The starting design is a helical minibinder of 89 residues, set against a PF05037 family protein, possibly a single domain of it.

Target: MFEIDYSQAKEFASITDGTYETFIEKAVQDATKNGADFINIHFRIRKDFQQEFQNNIIFHRIFAKKEDGKYPVEAIMNLAKQAGIPDGTKFKSLDDYLNQLLNKCLKITVKNETSEYNGNTYNNLNVKRIEKSDIPAMVNPVEEFKEDDLPF

Starting binder: SLKAELMEIISEAKAETTNPKMKAMASFMIEQLEKNSDENAMYVVAQLHSVSQKKLKKMGSPEAEEMAREVQRLFAVLKAAYNAYAAAQ

The two are predicted to dock like this:
Amino acid sequence: MFEIDYSQAKEFASITDGTYETFIEKAVQDATKNGADFINIHFRIRKDFQQEFQNNIIFHRIFAKKEDGKYPVEAIMNLAKQAGIPDGTKFKSLDDYLNQLLNKCLKITVKNETSEYNGNTYNNLNVKRIEKSDIPAMVNPVEEFKEDDLPF
Amino acid sequence: SLKAELMEIISEAKAETTNPKMKAMASFMIEQLEKNSDENAMYVVAQLHSVSQKKLKKMGSPEAEEMAREVQRLFAVLKAAYNAYAAAQ
Repeated sequence: MFEIDYSQAKEFASITDGTYETFIEKAVQDATKNGADFINIHFRIRKDFQQEFQNNIIFHRIFAKKEDGKYPVEAIMNLAKQAGIPDGTKFKSLDDYLNQLLNKCLKITVKNETSEYNGNTYNNLNVKRIEKSDIPAMVNPVEEFKEDDLPF
Repeated sequence: SLKAELMEIISEAKAETTNPKMKAMASFMIEQLEKNSDENAMYVVAQLHSVSQKKLKKMGSPEAEEMAREVQRLFAVLKAAYNAYAAAQ
């Protein structure tokens, strides 16, 4: 038998502003219900070392430009560069490009920003910077470090 | 090797700092690099950086903030060395 005690209730953890080490779990072409084309990217926060919000997903959308239906070249090129794709690499299609991004490690900076719609305030987690990962994927098992292991 | 380059940089930082906690941290980093393979060296450095920054943020004192800046400066040098090493492969 237990008693209800709402002081022990916690809301679902929301990813806070900051920089996280991630890998690309999903990268696909998609569209809004109003027909705006976008690239839908899921950055999975890595769990292979200690960081907050391990295994949570950061969502990112790259929208096609309205005037010509093409994706911004600078966004596409920066993402590939930061993911470590060599200059001069050729892709057969946009889907080929997206498939080759899968599992690439990236350092992602996010900020919670508010927006208003129909009098309601919404909190949105926005990707502000996409950078080359500082922490390569672990090749062989390595013992995790804990704060108590530190000599200070 | 990558391990050797990273350990040399850490050893120089150890010699230059006046903070006893930073000297202890540098020694610990060298010890952990010695225990680990060359191909995992940058992973070890990055993990130690991440855990130390988290701990120093929790401590919150002016001394912890100064040490966090020292650790960040060392990590920036180590990351630059890793990136140069990786580009040469």

The binder mostly holds the target's C-terminal tail, which is largely loop. Helix 4 meets target K132 to P136, helix 3 follows the tail onward, and helices 2 and 3 cradle target F145, L150, P151 and F152. Nothing here is measured: all structures and outcomes are computed predictions.

Each mutant is built on the incumbent, the best design so far, and replaces it only by scoring above it. Swaps are always in the binder, and target residues are marked as such.

## Mutant 1: L48I, L56F

Problem: What comes of L48I and L56F in helix 3?

Solution: The mutant scores level with the incumbent. I48 still touches target F145, and F56 target F152, so both greasy sites seem to tolerate some reshaping, although binder Q32 and V44 lose touch with target F145.

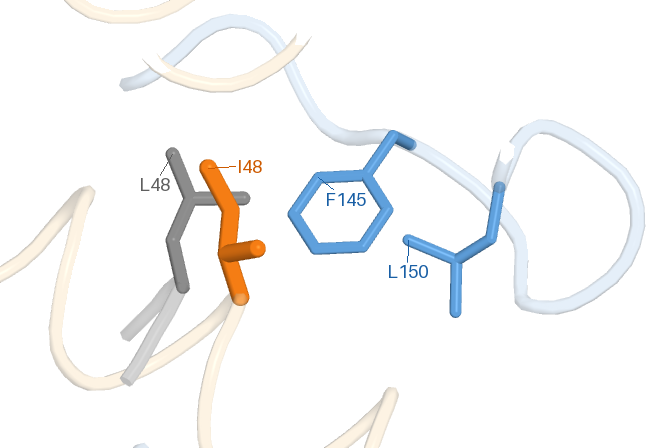
L48I near target F145 and L150, with the old side chain gray, the new one orange and target residues blue. Only one of the repeated predictions is pictured each time, with dashes for its possible hydrogen bonds; the text follows the consensus of the predictions, so the two can differ.

## Mutant 2: E39V

Problem: Does E39V, early in helix 3, matter?

Solution: No real change is predicted. Valine rests against target V139 as glutamate does, suggesting that this contact needs no charge.

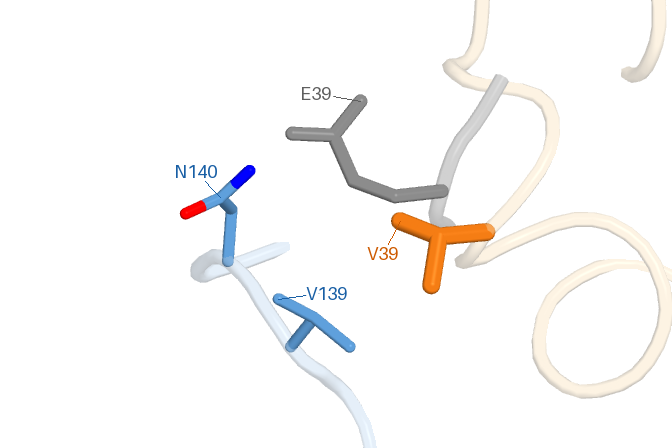
E39V beside target V139 and N140.

## Mutant 3: F28Y, K79H

Problem: How do F28Y in helix 2 and K79H in helix 4 fare?

Solution: They roughly tie with the incumbent. Y28 keeps target D149 and P151 but loses target F145, while H79 stays against target D134 without lysine's salt bridge.

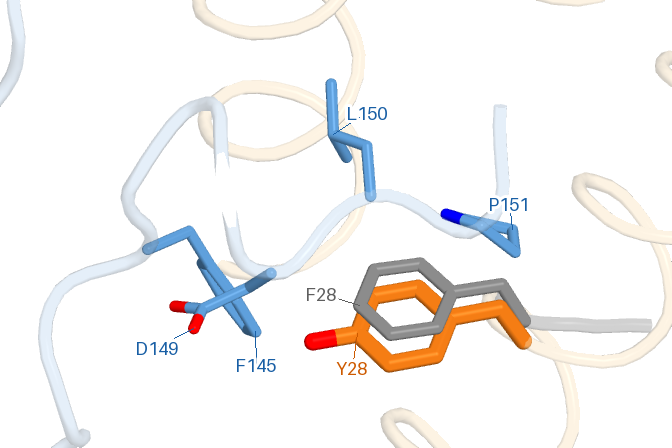
F28Y among target F145, D149, L150 and P151.

## Mutant 4: V51H, K55M

Problem: What about V51H and K55M in helix 3?

Solution: The pair is expected to hurt. In the incumbent, V51 nestles against target F145 and L150, and K55 hydrogen-bonds to the backbone of target E147 and F152. Methionine's side chain cannot make those bonds, a plausible cost, but the mutant's placement is too uncertain to tell.

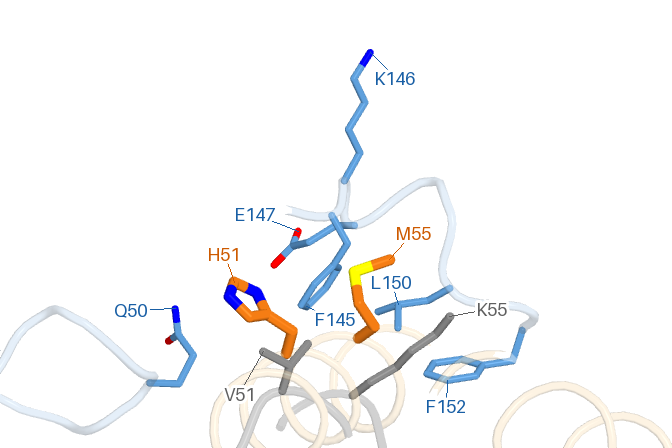
V51H and K55M with target F145, E147, L150 and F152.

## Mutant 5: A46G, K79V

Problem: What follows from A46G in helix 3 with K79V in helix 4?

Solution: A predicted gain, and both swaps carry forward. G46 nearly lets go of target I135, which binder F75 now reaches, perhaps using the vacated room. V79 touches target D134 without the salt bridge, but also removes a positive charge near target K107. Either swap could be responsible.

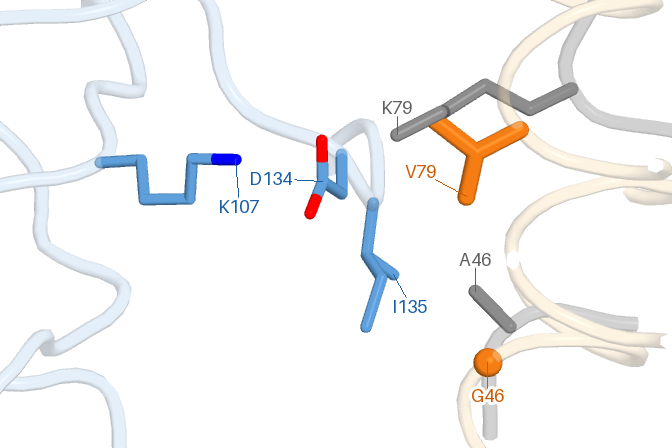
K79V and A46G with target K107, D134 and I135.

## Mutant 6: M25V, Q47R

Problem: Do M25V in helix 2 and Q47R in helix 3 shift the balance?

Solution: Predicted binding stays about the same. R47 forms a salt bridge with target E144 but gives up target F49, F145 and a hydrogen bond to the target's D48 backbone. The shorter V25 loses target L150. These changes may cancel.

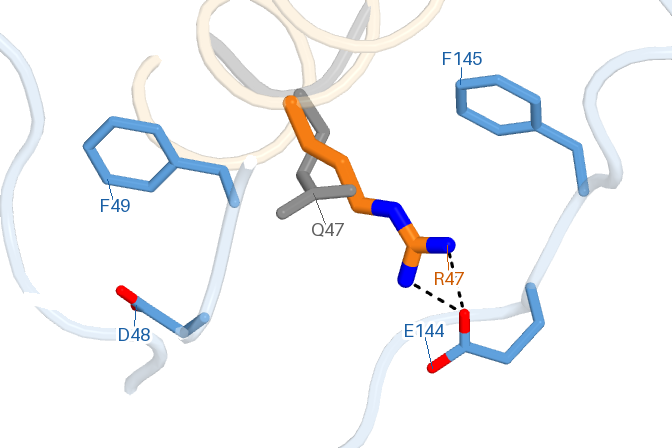
Q47R with target D48, F49, E144 and F145.

## Mutant 7: N40A, V44W

Problem: How does helix 3 take N40A and V44W?

Solution: The predicted loss is large, with no reliable binding arrangement. Alanine cannot replace N40's hydrogen bonds to the backbone of target V139 and N140, and tryptophan may crowd the spot where V44 meets target F145.

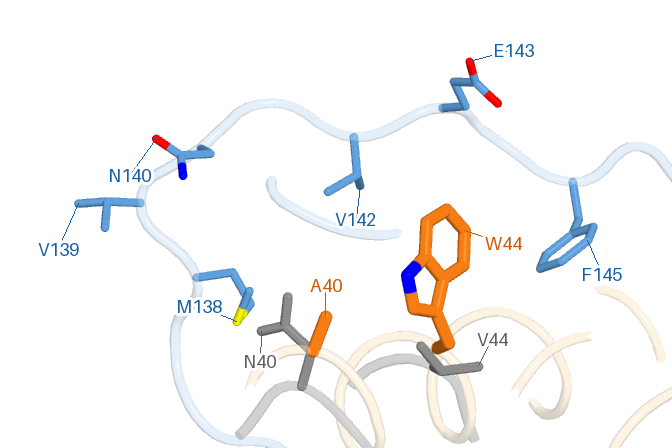
N40A and V44W near target V139, N140, V142 and F145.

## Mutant 8: E39K, L56V

Problem: What do E39K and L56V do in helix 3?

Solution: This mutant scores below the incumbent. K39 still meets target V139 and V56 still meets target F152, so the contacts leave the drop unexplained.

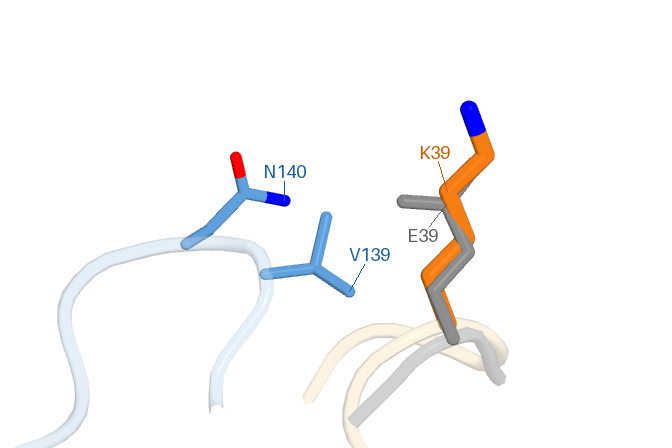
E39K beside target V139 and N140.

## Mutant 9: Q47K, V51L

Problem: Where do Q47K and V51L, a helical turn apart, leave the design?

Solution: It is predicted to bind better and becomes the incumbent. K47 adds a salt bridge to target E144 while keeping target F145 and the bond to the target's D48 backbone, both absent with arginine. L51 covers much the same patch as valine. The added charge pair may help, though neither swap is isolated.

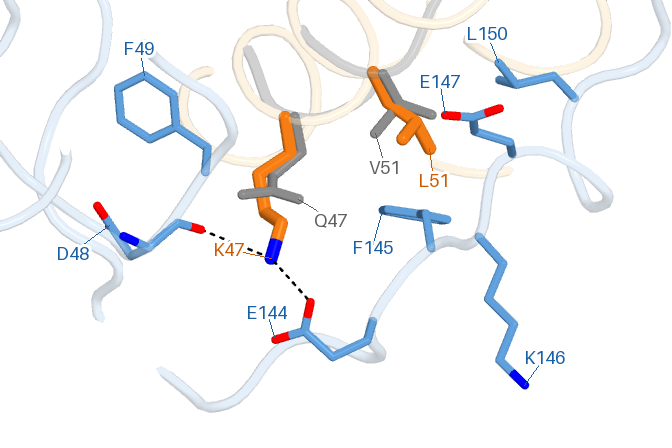
V51L and Q47K with target D48, E144, F145 and L150.

## Mutant 10: E39F, Y43V

Problem: What happens with E39F and Y43V in helix 3?

Solution: The result is a predicted loss. F39 leaves target V139. V43 keeps target V142 but loses target M138 and tyrosine's hydrogen bond to the target's D48 backbone. Binder N40 and K47 also lose bonds to the target's backbone, suggesting a wider disturbance.

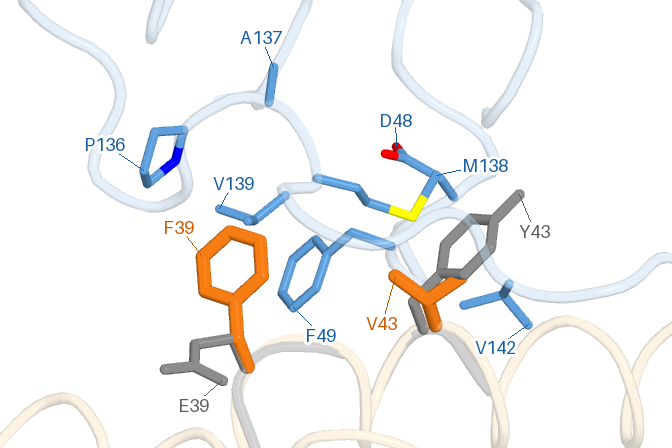
Y43V and E39F near target D48, M138, V139 and V142, with the old binder laid onto the new pose.

## Mutant 11: A24Y

Problem: What is the effect of A24Y in helix 2?

Solution: The mutant scores far below the incumbent. A24 sits against target P151, and a tyrosine ring probably cannot fit there, although no trustworthy structure emerges to confirm a clash.

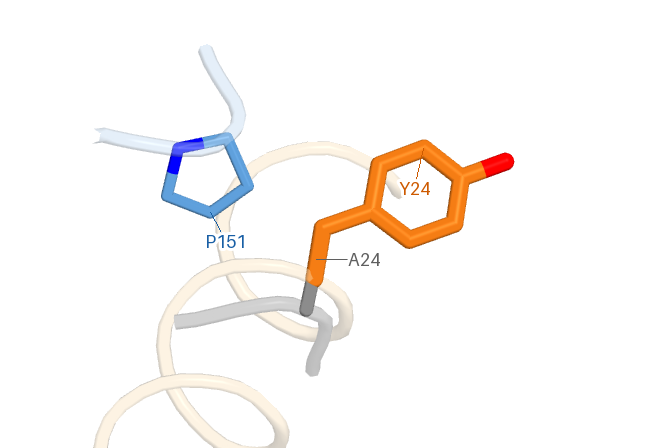
A24Y beside target P151.

## Mutant 12: A86Q

Problem: And A86Q, near the end of helix 4?

Solution: It is expected to help, and is kept. Alanine only grazes target K132, whereas the longer glutamine hydrogen-bonds to it, the likely source of the gain.

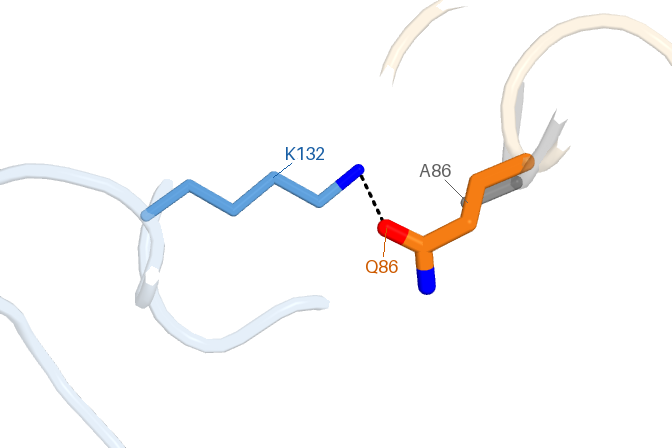
A86Q beside target K132.

## Mutant 13: G46H, Q86E

Problem: How do G46H in helix 3 and Q86E in helix 4 compare with the incumbent?

Solution: The mutant is predicted to bind far worse, and its position is unresolved. Glutamate could in principle pair with target K132, so suspicion falls on histidine crowding the space between G46 and target I135.

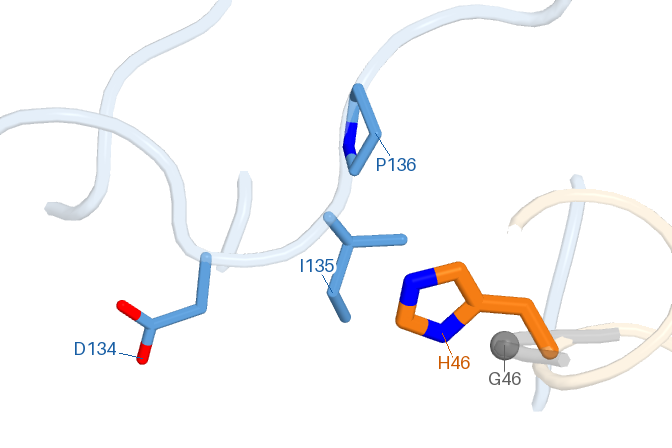
G46H with target D134, I135 and P136.

## Mutant 14: S37D, L51A

Problem: What does S37D, in a loop, do alongside L51A in helix 3?

Solution: Together they score above the incumbent, and both stay. D37, like serine, hardly reaches target N140, but neighboring binder N36 gains target V142 and a bond to the target's E143 backbone. A51 retains only target F145, and binder K47 and S50 lose bonds to the target's backbone. A better-seated loop may outweigh these losses, but the contacts do not settle it.

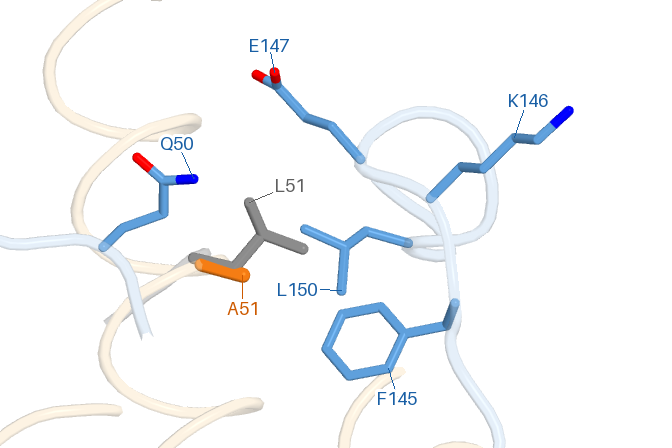
L51A with target F145, K146, E147 and L150.

## Mutant 15: M42F, S50P

Problem: What if helix 3 carries M42F and S50P?

Solution: A large predicted loss follows, without a dependable model of the complex. In the incumbent, M42 lies against target P136 and S50 against target Q50. Proline may break the helix, and the rigid phenylalanine may fit less well than methionine.

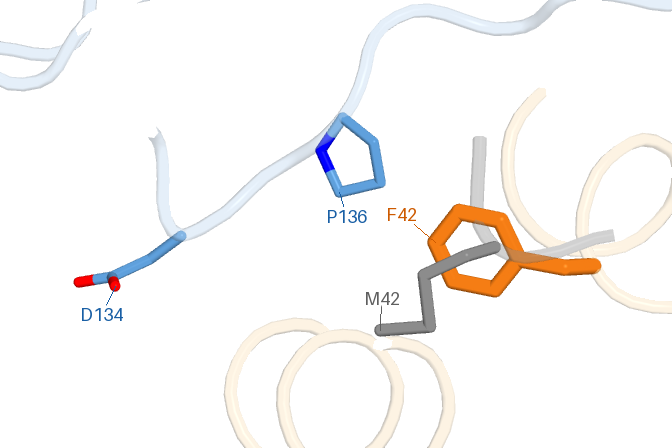
M42F near target D134 and P136.

## Mutant 16: N83H

Problem: Does N83H in helix 4 change anything?

Solution: It brings a predicted gain and is adopted. Asparagine hydrogen-bonds to target K132, while histidine bonds to target D134, which binder Y82 now touches too. Binder Q86 loses its bond to target K132, so engaging the aspartate appears worth the trade.

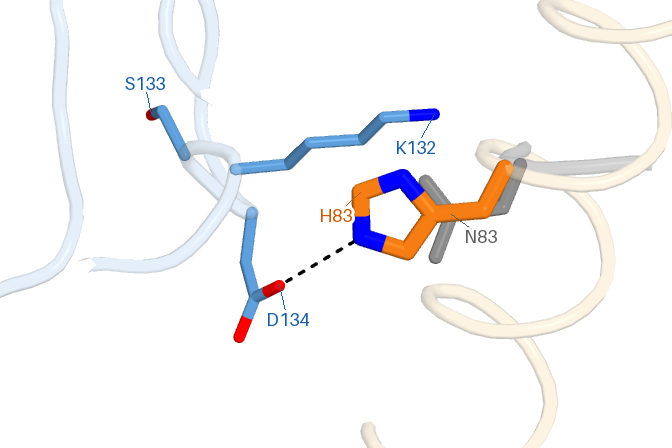
N83H with target K132, S133 and D134.

## Mutant 17: Y43H, F75R

Problem: How do Y43H in helix 3 and F75R in helix 4 turn out?

Solution: They are expected to hurt badly, and the binder cannot be placed reliably. Histidine may be too short for Y43's bond to the backbone of target D48, and arginine puts a charge where F75 meets the hydrophobic target I135.

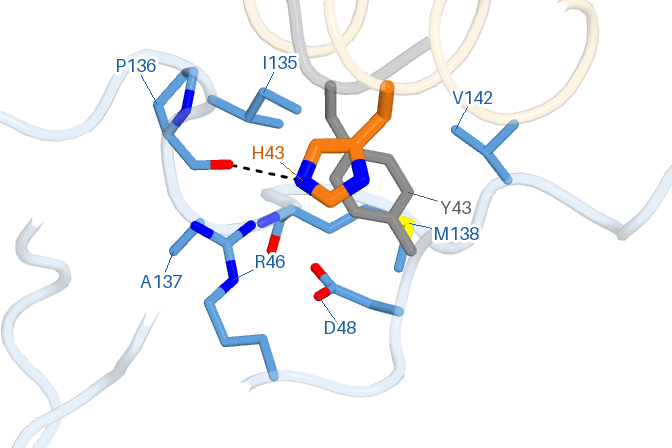
Y43H among target D48, I135, M138 and V142.

## What the target wants

The best design is mutant 16, which scores far above the start and has a confidently predicted interface. It carries S37D, A46G, Q47K, V51A, K79V, N83H and A86Q.

Final binder: SLKAELMEIISEAKAETTNPKMKAMASFMIEQLEKNDDENAMYVVGKLHSASQKKLKKMGSPEAEEMAREVQRLFAVLVAAYHAYQAAQ

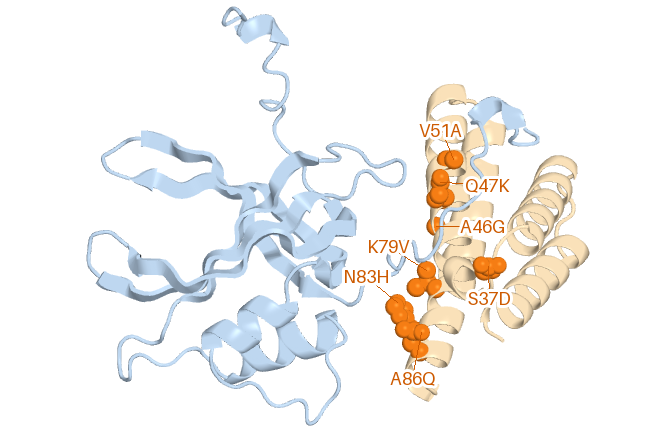
The final complex, with the target pale blue, the binder pale orange and side chains that differ from the start as orange spheres.

The predictions favor a hydrophobic bed for the end of the tail: binder A24, M25, F28, L48, L56, M59 and M67 around target F145, L150, P151 and F152. Binder M42, F75 and Y82 do the same for target I135 and P136.

Around these patches, the favored designs keep N40, Y43 and K55, whose side chains hydrogen-bond to the target's backbone. They also offer partners to the target's acids, with binder K47 meeting target E144 and binder H83 meeting target D134. Only N83H and A86Q show predicted gains on their own, and Q86's hydrogen bond is gone in the final design. Binder position 51 accommodates aliphatic side chains from alanine to leucine, and position 79 needs no charge.

The predictions favor keeping binder positions 24 and 46 small. They also argue against a bulky ring at 44, proline within helix 3, a charge at 75 and removal of the backbone-binding side chains, though all of these cautions except the one at position 24 rest on paired swaps.